# Designing a minibinder against a DUF1428 domain-containing protein

The target is a DUF1428 domain-containing protein from Sphingomonadales.

Target sequence: MSYIDGFVVPVPKGNKERYQELAARAAPIFLEHGALRMVECWGNDVPVGKVNDFRTSVIAEEGEDVVFSWIEWPDKATRDAGQEKVMNDPRMQEDGEPPFSGARMIYGGFDVMLDQKA

Starting binder: GKPVSPFGDAASIMIVHRVREKFDDLDPEEVVEYIAEHYNRKVMENLLEFIKKNRDFMRAQGFSDEEIDELIRLLEEKLQ

The two are predicted to dock like this:
Amino acid sequence: MSYIDGFVVPVPKGNKERYQELAARAAPIFLEHGALRMVECWGNDVPVGKVNDFRTSVIAEEGEDVVFSWIEWPDKATRDAGQEKVMNDPRMQEDGEPPFSGARMIYGGFDVMLDQKA
Amino acid sequence: GKPVSPFGDAASIMIVHRVREKFDDLDPEEVVEYIAEHYNRKVMENLLEFIKKNRDFMRAQGFSDEEIDELIRLLEEKLQ
């Protein structure tokens, strides 16, 4: 069964292009180390929840939008090994100012329970 | 002191969560040995800086202040 890394990230609105460029740099590195797919989504229609929502999950501030993204892996073992290799890859360690505060990012690993296609 | 990778904080968060998954006790000596075995110098440098700047995050993950201090000390030692 496939395995998903899911992310929610608060990003300043002015940094949308910088975030997309960073994700575009990261994607081939993940794919080379065993990921099947990376999808990055900029929040467009993110409802305000009375109890909880995507913005509150990451303590999004005024002036920030939310990114919802995921990485698909063949299985958890490939994800665990691949994630470690990605983090050690020199291309992930090139200098640059981050387009967001990482400390408020959330993420987790998910088993796929249903995978239906059109 | 070094310029950080734009991926550094994200990588550091992911490593901290991996440590939490791997260890029932957050023993700093065992944690640092695991990190040194699996991650290169640049990753460890980024992680050290992340921990120093984000003690509140580390506490939220279940580390005591004493454990955080020891993690910092041990990582600095590995990076000497």

All structures and binding outcomes here are computed predictions, and none comes from an experiment.

## 1. Position 39

The first design puts lysine in place of Tyr39, a binder loop residue that rests against target Glu84 and Met87. For this variant, the predicted strength of binding shrinks sharply, so the starting binder remains the working design.

No reliable bound arrangement emerges. Lysine could in principle pair with Glu84, but its thin, charged chain is probably a poor substitute for a ring covering the nonpolar Met87.

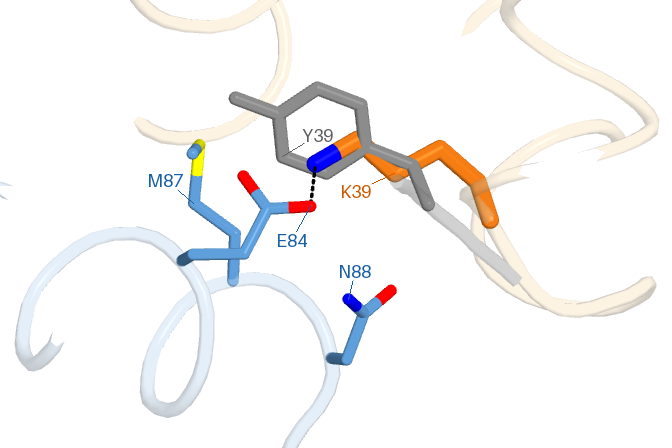
Lysine (orange) in place of Tyr39 (gray), with target Glu84, Met87 and Asn88 in blue. Each close-up shows one of several predicted models, with close polar atoms joined by dashes; only those that persist from model to model count as bonds in the text.

## 2. Position 3

Isoleucine goes in place of Pro3, which lies against target Asp95 from the binder's N-terminal loop. This replacement leaves modelled binding about as it is and is not kept.

Ile3 only grazes Asp95, suggesting that this contact contributes little.

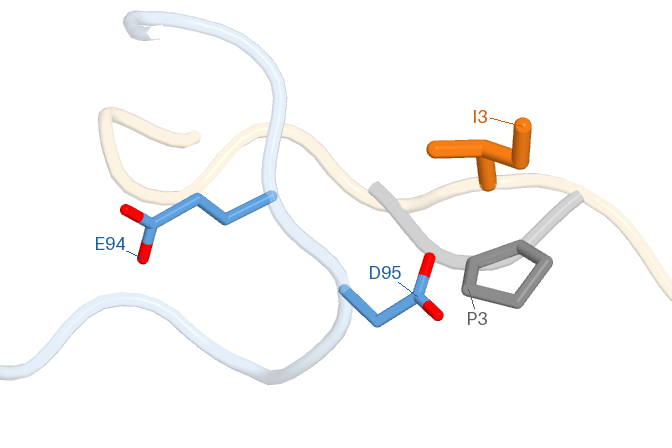
Isoleucine in place of Pro3, with target Glu94 and Asp95.

## 3. Position 6

This design has phenylalanine in place of Pro6, a loop residue touching target Leu22, Gly96 and Pro98. Following the replacement, the target is expected to be bound about as well as by the working design, which keeps proline.

The binder shifts, bringing Phe6 against target Ala26 and Met92, while binder Val4 and Ser5 lose hydrogen bonds to the target backbone. New nonpolar contact may offset the lost bonds.

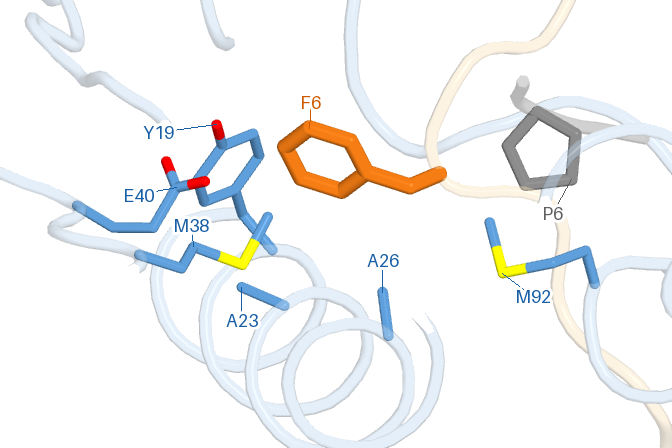
Phenylalanine in place of Pro6, with target Ala26 and Met92 and the old binder overlaid on the new pose.

## 4. Positions 5, 39 and 57

The replacements are isoleucine in place of Ser5, histidine in place of Tyr39 and methionine in place of Phe57. Ser5 hydrogen-bonds to the backbone of target Met92 and touches Gln93, Tyr39 covers target Glu84 and Met87, and Phe57, in helix 4, brushes target Ala103. For this variant, predicted binding deteriorates greatly, and all three are dropped.

The binder moves, and Ile5 meets target Leu22 and Ala26. His39 makes only faint contacts, and Met57 has none that last. Lost loop hydrogen bonds and poorer cover of Met87 are plausible causes, but the effects cannot be separated.

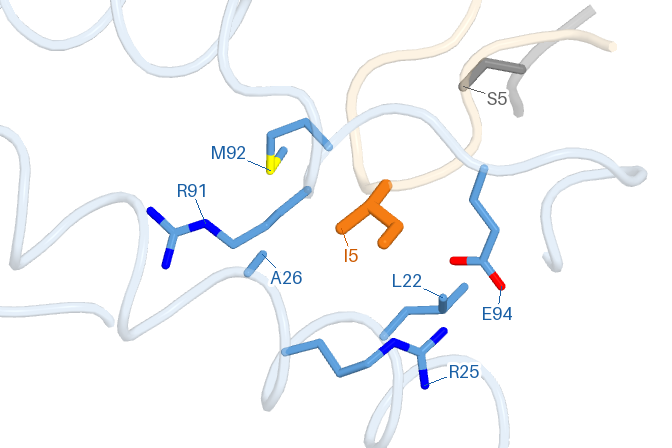
Isoleucine in place of Ser5, with target Leu22, Ala26 and Met92 and the old binder overlaid on the new pose.

## 5. Position 38

Lysine goes in place of His38 in helix 2. The histidine touches and hydrogen-bonds to target Glu84, and its backbone bonds to target Asn88. The computed strength of binding shrinks, so histidine stays.

Lys38 keeps the packing and the backbone bond but makes no hydrogen bond to Glu84, and the binder's N-terminal loop also loses bonds. A complementary charge apparently cannot replace histidine's hydrogen-bonding geometry.

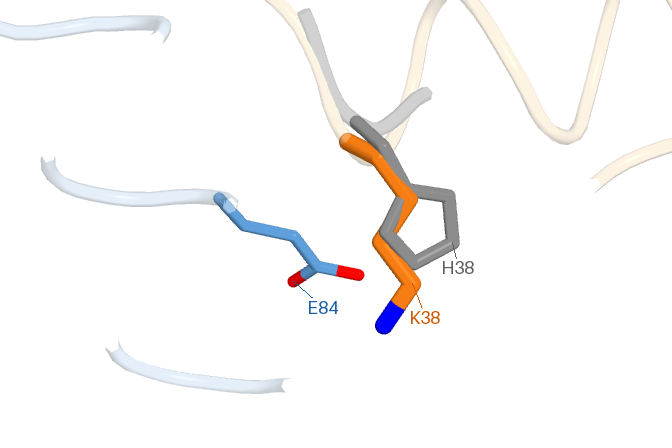
Lysine in place of His38, with target Glu84.

## 6. Position 21

Here aspartate stands in place of Glu21, a helix 1 residue forming a salt bridge with target Lys76. The replacement leaves predicted binding much as it is and is set aside.

The shorter Asp21 has no lasting target contact. The bridge seems dispensable, as ion pairs often are when water competes for them.

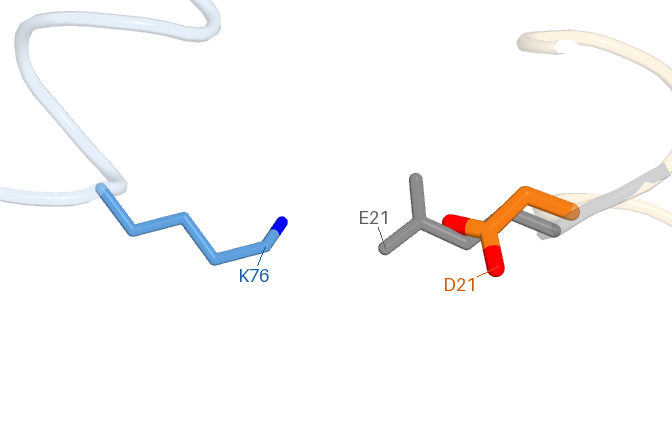
Aspartate in place of Glu21, with target Lys76.

## 7. Position 40

Threonine goes in place of Asn40. This loop residue lies against target Asn88, bonds to it through its own backbone, and also hydrogen-bonds to the Asn88 backbone and target Gln93. Following the replacement, the target is predicted to be bound worse than by the working design, which is retained.

Thr40 still touches Asn88 and bonds through its own backbone, but the side-chain bonds disappear. Its short hydroxyl group probably cannot reach the amide's partners.

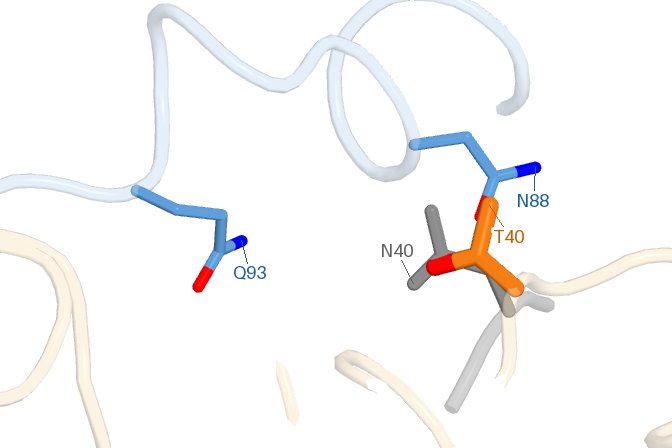
Threonine in place of Asn40, with target Asn88 and Gln93.

## 8. Position 40

The next design puts glutamate in place of Asn40, the same partner of target Asn88 and Gln93. For the glutamate variant, modelled binding deteriorates, and asparagine stays.

Glu40 loses the same bonds as threonine, and contacts around binder Pro6 rearrange. A carboxylate cannot donate a hydrogen bond to a backbone carbonyl, so both results suggest a need for a well-placed donor.

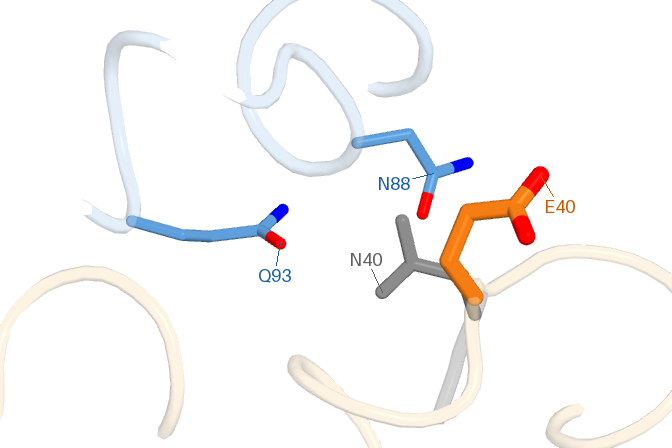
Glutamate in place of Asn40, with target Asn88 and Gln93.

## 9. Position 4

Histidine goes in place of Val4, a loop residue whose backbone hydrogen-bonds to that of target Gly96. The predicted strength of binding persists, and the working design is unchanged.

His4 only skims target Glu94 through Glu97. Binder Ser5 gains a bond to the Glu94 backbone, which may compensate for the one lost.

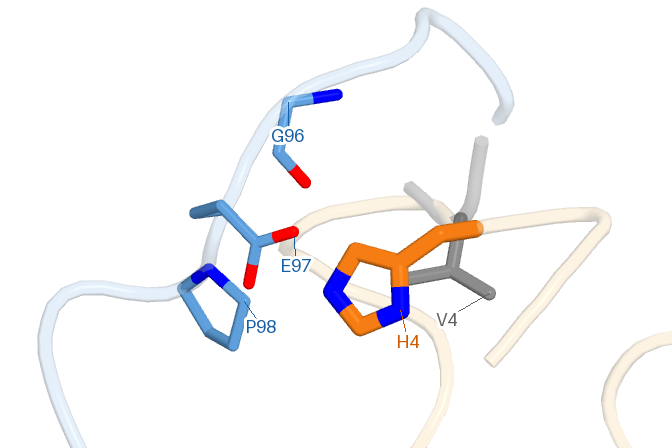
Histidine in place of Val4, with target Gly96, Glu97 and Pro98.

## 10. Position 6

This design has valine in place of Pro6, which sits against target Leu22, Gly96 and Pro98. The replacement strengthens predicted binding and enters the working design.

Val6 touches target Leu22, Glu94 and Gly96 and pairs backbone to backbone with Glu94 and Gly96, although binder Ser5 loses its bond to target Met92. Unlike proline, valine has a backbone NH to donate. So does phenylalanine, which brought no gain, so a compact side chain probably matters too.

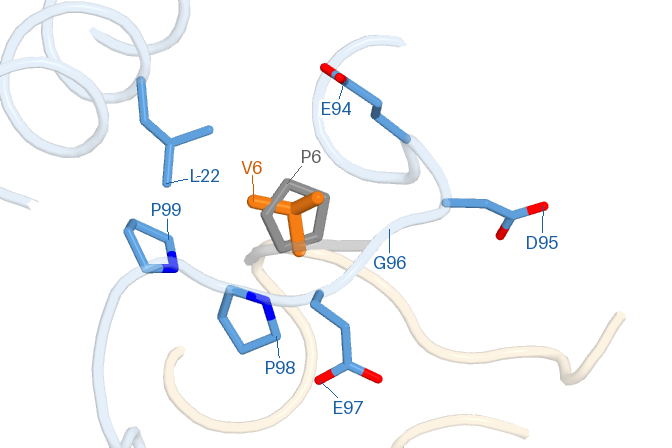
Valine in place of Pro6, with target Leu22, Glu94, Gly96 and Pro98.

## 11. Positions 10, 13 and 42

Helix 1 receives phenylalanine in place of Ala10 and valine in place of Ile13, and helix 3 arginine in place of Lys42. Ala10 touches target Met105, Ile13 touches target Ala103 and Met105, and Lys42 meets target Gln93 and forms a salt bridge with Asp95. The target is expected to be bound about as well as by the working design, so none is adopted.

Phe10 additionally reaches target Phe7, Phe30, Met87 and Met92, Val13 meets target Gly102 and Met105, and Arg42 keeps lysine's partners. Losses at binder Asp9, Asn40 and Phe50 may cancel the added packing.

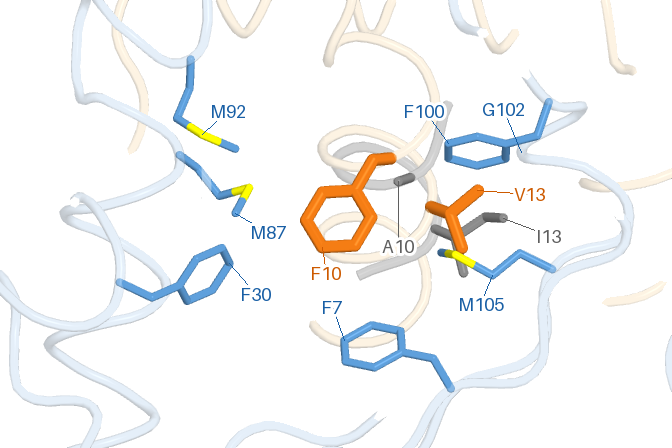
Phenylalanine in place of Ala10 and valine in place of Ile13, with target Phe7, Phe30, Gly102 and Met105.

## 12. Position 39

Phenylalanine goes in place of Tyr39, removing the hydroxyl from the ring beside target Glu84 and Met87. For this variant, computed binding persists essentially unchanged, and tyrosine stays.

Phe39 touches the same residues, suggesting that the ring matters and the hydroxyl is optional.

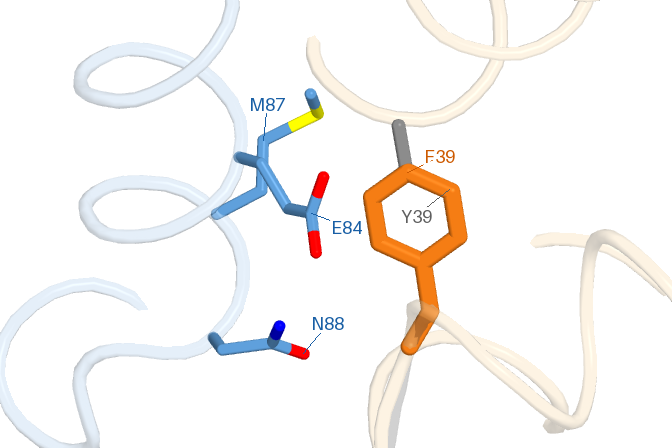
Phenylalanine in place of Tyr39, with target Glu84, Met87 and Asn88.

## 13. Position 7

Valine goes in place of the binder's Phe7, which nestles against target Leu22, Ala26 and Met92 from helix 1. The predicted strength of binding shrinks, and the replacement is dropped.

Val7 scarcely reaches Met92, and binder Val4 and Val6 lose backbone bonds to target Gly96 and Glu94, respectively. The large ring likely both fills this hydrophobic patch and steadies the adjacent loop.

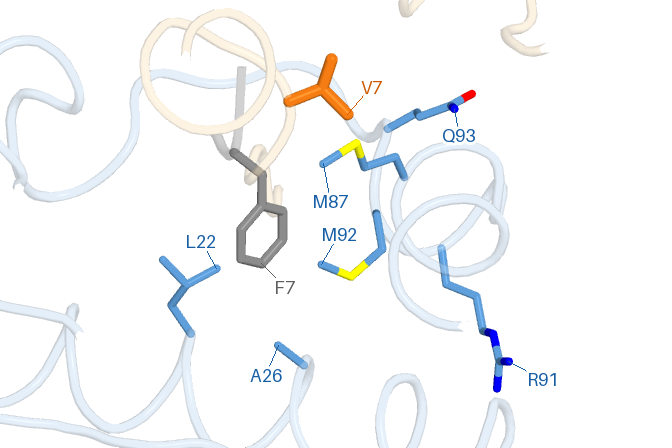
Valine in place of binder Phe7, with target Leu22, Ala26 and Met92.

## 14. Position 9

This design has glycine in place of Asp9, a helix 1 residue resting on target Gly102. The replacement weakens modelled binding and is not kept.

Gly9 hardly meets Gly102, and binder Phe50 loses contact with target Ala103. Having no side chain, glycine offers less surface and may also loosen the helix.

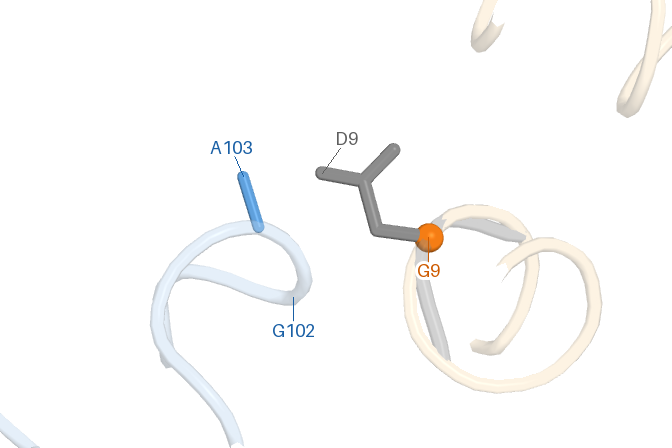
Glycine in place of Asp9, with target Gly102 and Ala103.

## 15. Position 50

Valine goes in place of Phe50, which reaches target Ala103 from helix 3. Following this replacement, the target is predicted to be bound less well than by the working design, so phenylalanine remains.

Val50 makes no stable target contact, binder Ile13 also loses Ala103, and the N-terminal loop loses contacts. The ring's bulk probably supports neighbouring parts of the interface.

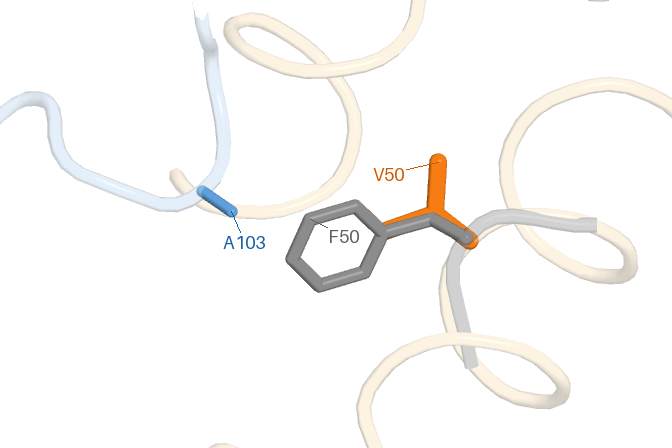
Valine in place of Phe50, with target Ala103.

## 16. Positions 5, 15 and 39

The replacements are asparagine in place of Ser5, leucine in place of Ile15 and phenylalanine in place of Tyr39. Ser5 now only brushes the target around Gln93, Ile15 in helix 1 has no lasting contact, and Tyr39 covers target Glu84 and Met87. For this variant, predicted binding improves, and all three join the working design.

Asn5 hydrogen-bonds to target Gln93 and the backbones of Met92 and Glu94. Leu15 reaches target Met87, which binder Met14 no longer contacts, and Phe39 keeps tyrosine's partners. Since Phe39 alone was neutral, the gain likely involves Asn5, Leu15 or both.

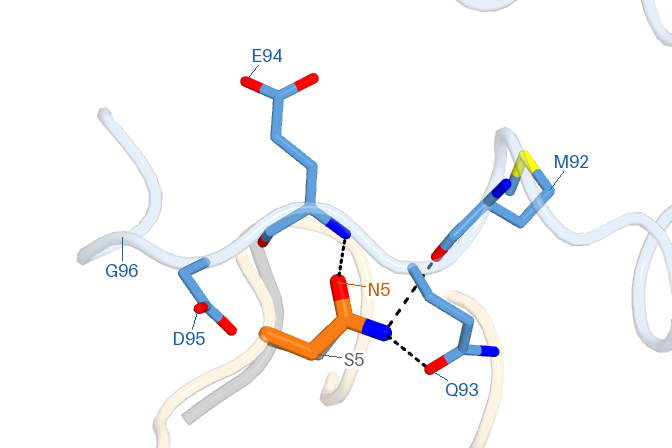
Asparagine in place of Ser5, with target Met92, Gln93 and Glu94.

## 17. Positions 40, 42 and 43

This design combines threonine in place of Asn40, leucine in place of Lys42 and leucine in place of Val43. Asn40 hydrogen-bonds to target Asn88, while Lys42 and Val43 in helix 3 touch target Gln93 and Met87, respectively. The computed strength of binding shrinks greatly, and none is kept.

Thr40 loses asparagine's side-chain bonds, Leu42 still meets Gln93, and Leu43 touches Met87 and Asn88. The binder shifts and its N-terminal loop changes bonding partners. Threonine was already unfavorable alone, and extra bulk at position 43 may add to the cost.

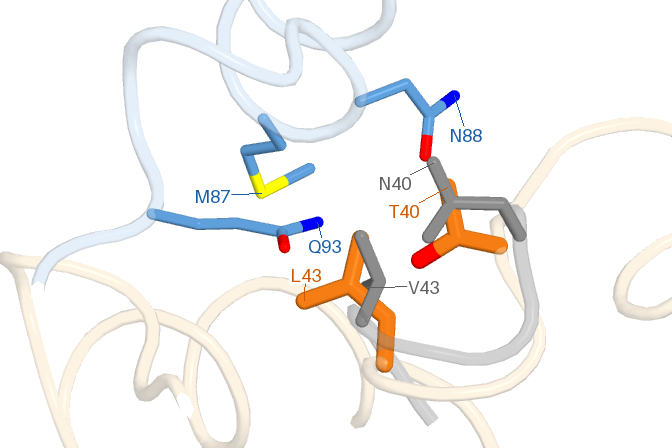
Leucine in place of Val43 and threonine in place of Asn40, with target Met87, Asn88 and Gln93.

## 18. Positions 9, 10 and 39

Alanine goes in place of Asp9, methionine in place of Ala10 and tyrosine in place of Phe39. Asp9 touches target Gly102, Ala10 target Met105, and Phe39 target Glu84 and Met87. Together the replacements leave predicted binding about as it is, and the working design stands.

Each position keeps its partners. Set beside the glycine result, this hints that position 9 needs a side chain more than a charge, though the accompanying replacements could mask a loss.

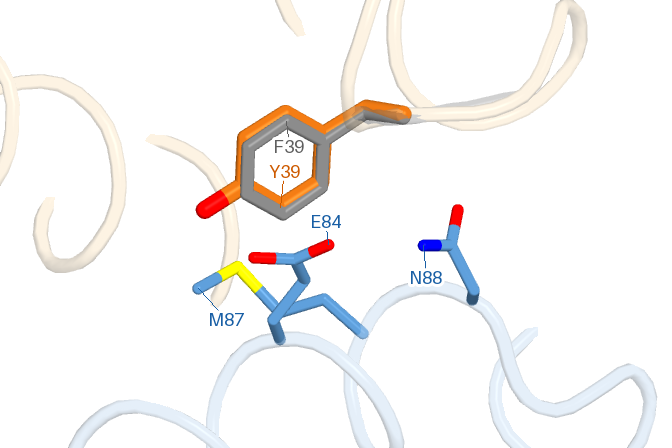
Tyrosine in place of Phe39, with target Glu84, Met87 and Asn88.

## 19. Positions 5, 6 and 42

This design has arginine in place of Asn5, isoleucine in place of Val6 and isoleucine in place of Lys42. Asn5 bonds to target Met92, Gln93 and Glu94. Val6 bonds to target Glu94 and Gly96 and touches Leu22 and Pro98, while Lys42 meets target Gln93. The target is predicted to be bound far worse than by the working design, which is retained.

Arg5 and Ile42 merely touch Gln93, and Ile6 meets Leu22 and Glu94 without the backbone pairing. Losing the loop's hydrogen bonds is the likely cause, though no single replacement can be blamed.

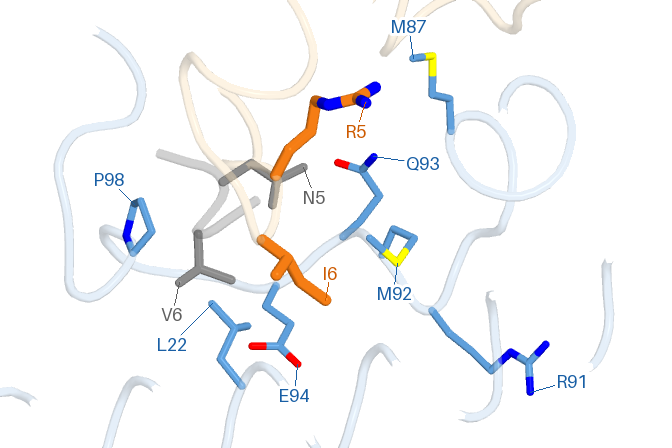
Isoleucine in place of Val6 and arginine in place of Asn5, with target Leu22, Met92, Gln93 and Glu94.

## The best design and what the predictions favor

Design 16 is the best overall, with a confidently modelled interface and far better predicted binding than the start. Its replacements are Asn5, Val6, Leu15 and Phe39.

Final binder: GKPVNVFGDAASIMLVHRVREKFDDLDPEEVVEYIAEHFNRKVMENLLEFIKKNRDFMRAQGFSDEEIDELIRLLEEKLQ

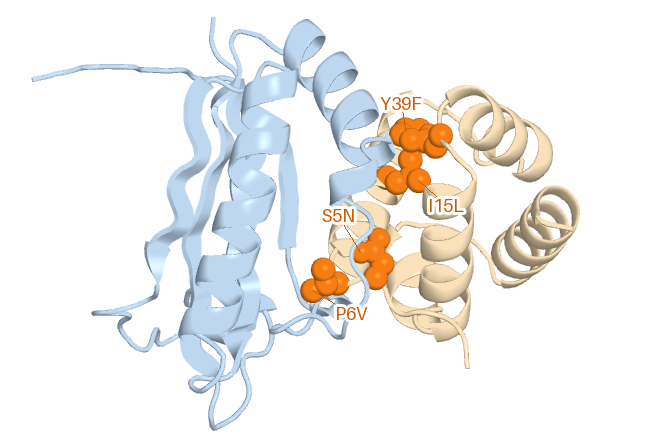
The final complex, with the target pale blue, the binder pale orange and side chains that differ from the start as orange spheres.

The predictions favor a binder loop that hydrogen-bonds along target Met92 to Gly96. Compact valine at binder position 6 has the clearest support, and asparagine appears to suit position 5. Designs with isoleucine or arginine at 5 fare much worse, though both carry other replacements.

They also favor large rings at binder positions 7, 39 and 50: phenylalanine against target Leu22, Ala26 and Met92, phenylalanine or tyrosine over target Glu84 and Met87, and phenylalanine against target Ala103. Binder Leu15 may help cover Met87. Binder His38 and Asn40 supply hydrogen bonds to target Glu84 and Asn88 that the alternatives tried do not fully reproduce.

The binder replacements to avoid, by these predictions, are lysine at 38 or 39, threonine or glutamate at 40, glycine at 9, and valine at 7 or 50. Positions 3, 4, 10 and 21 appear more tolerant, but the changes tried there bring no predicted gain.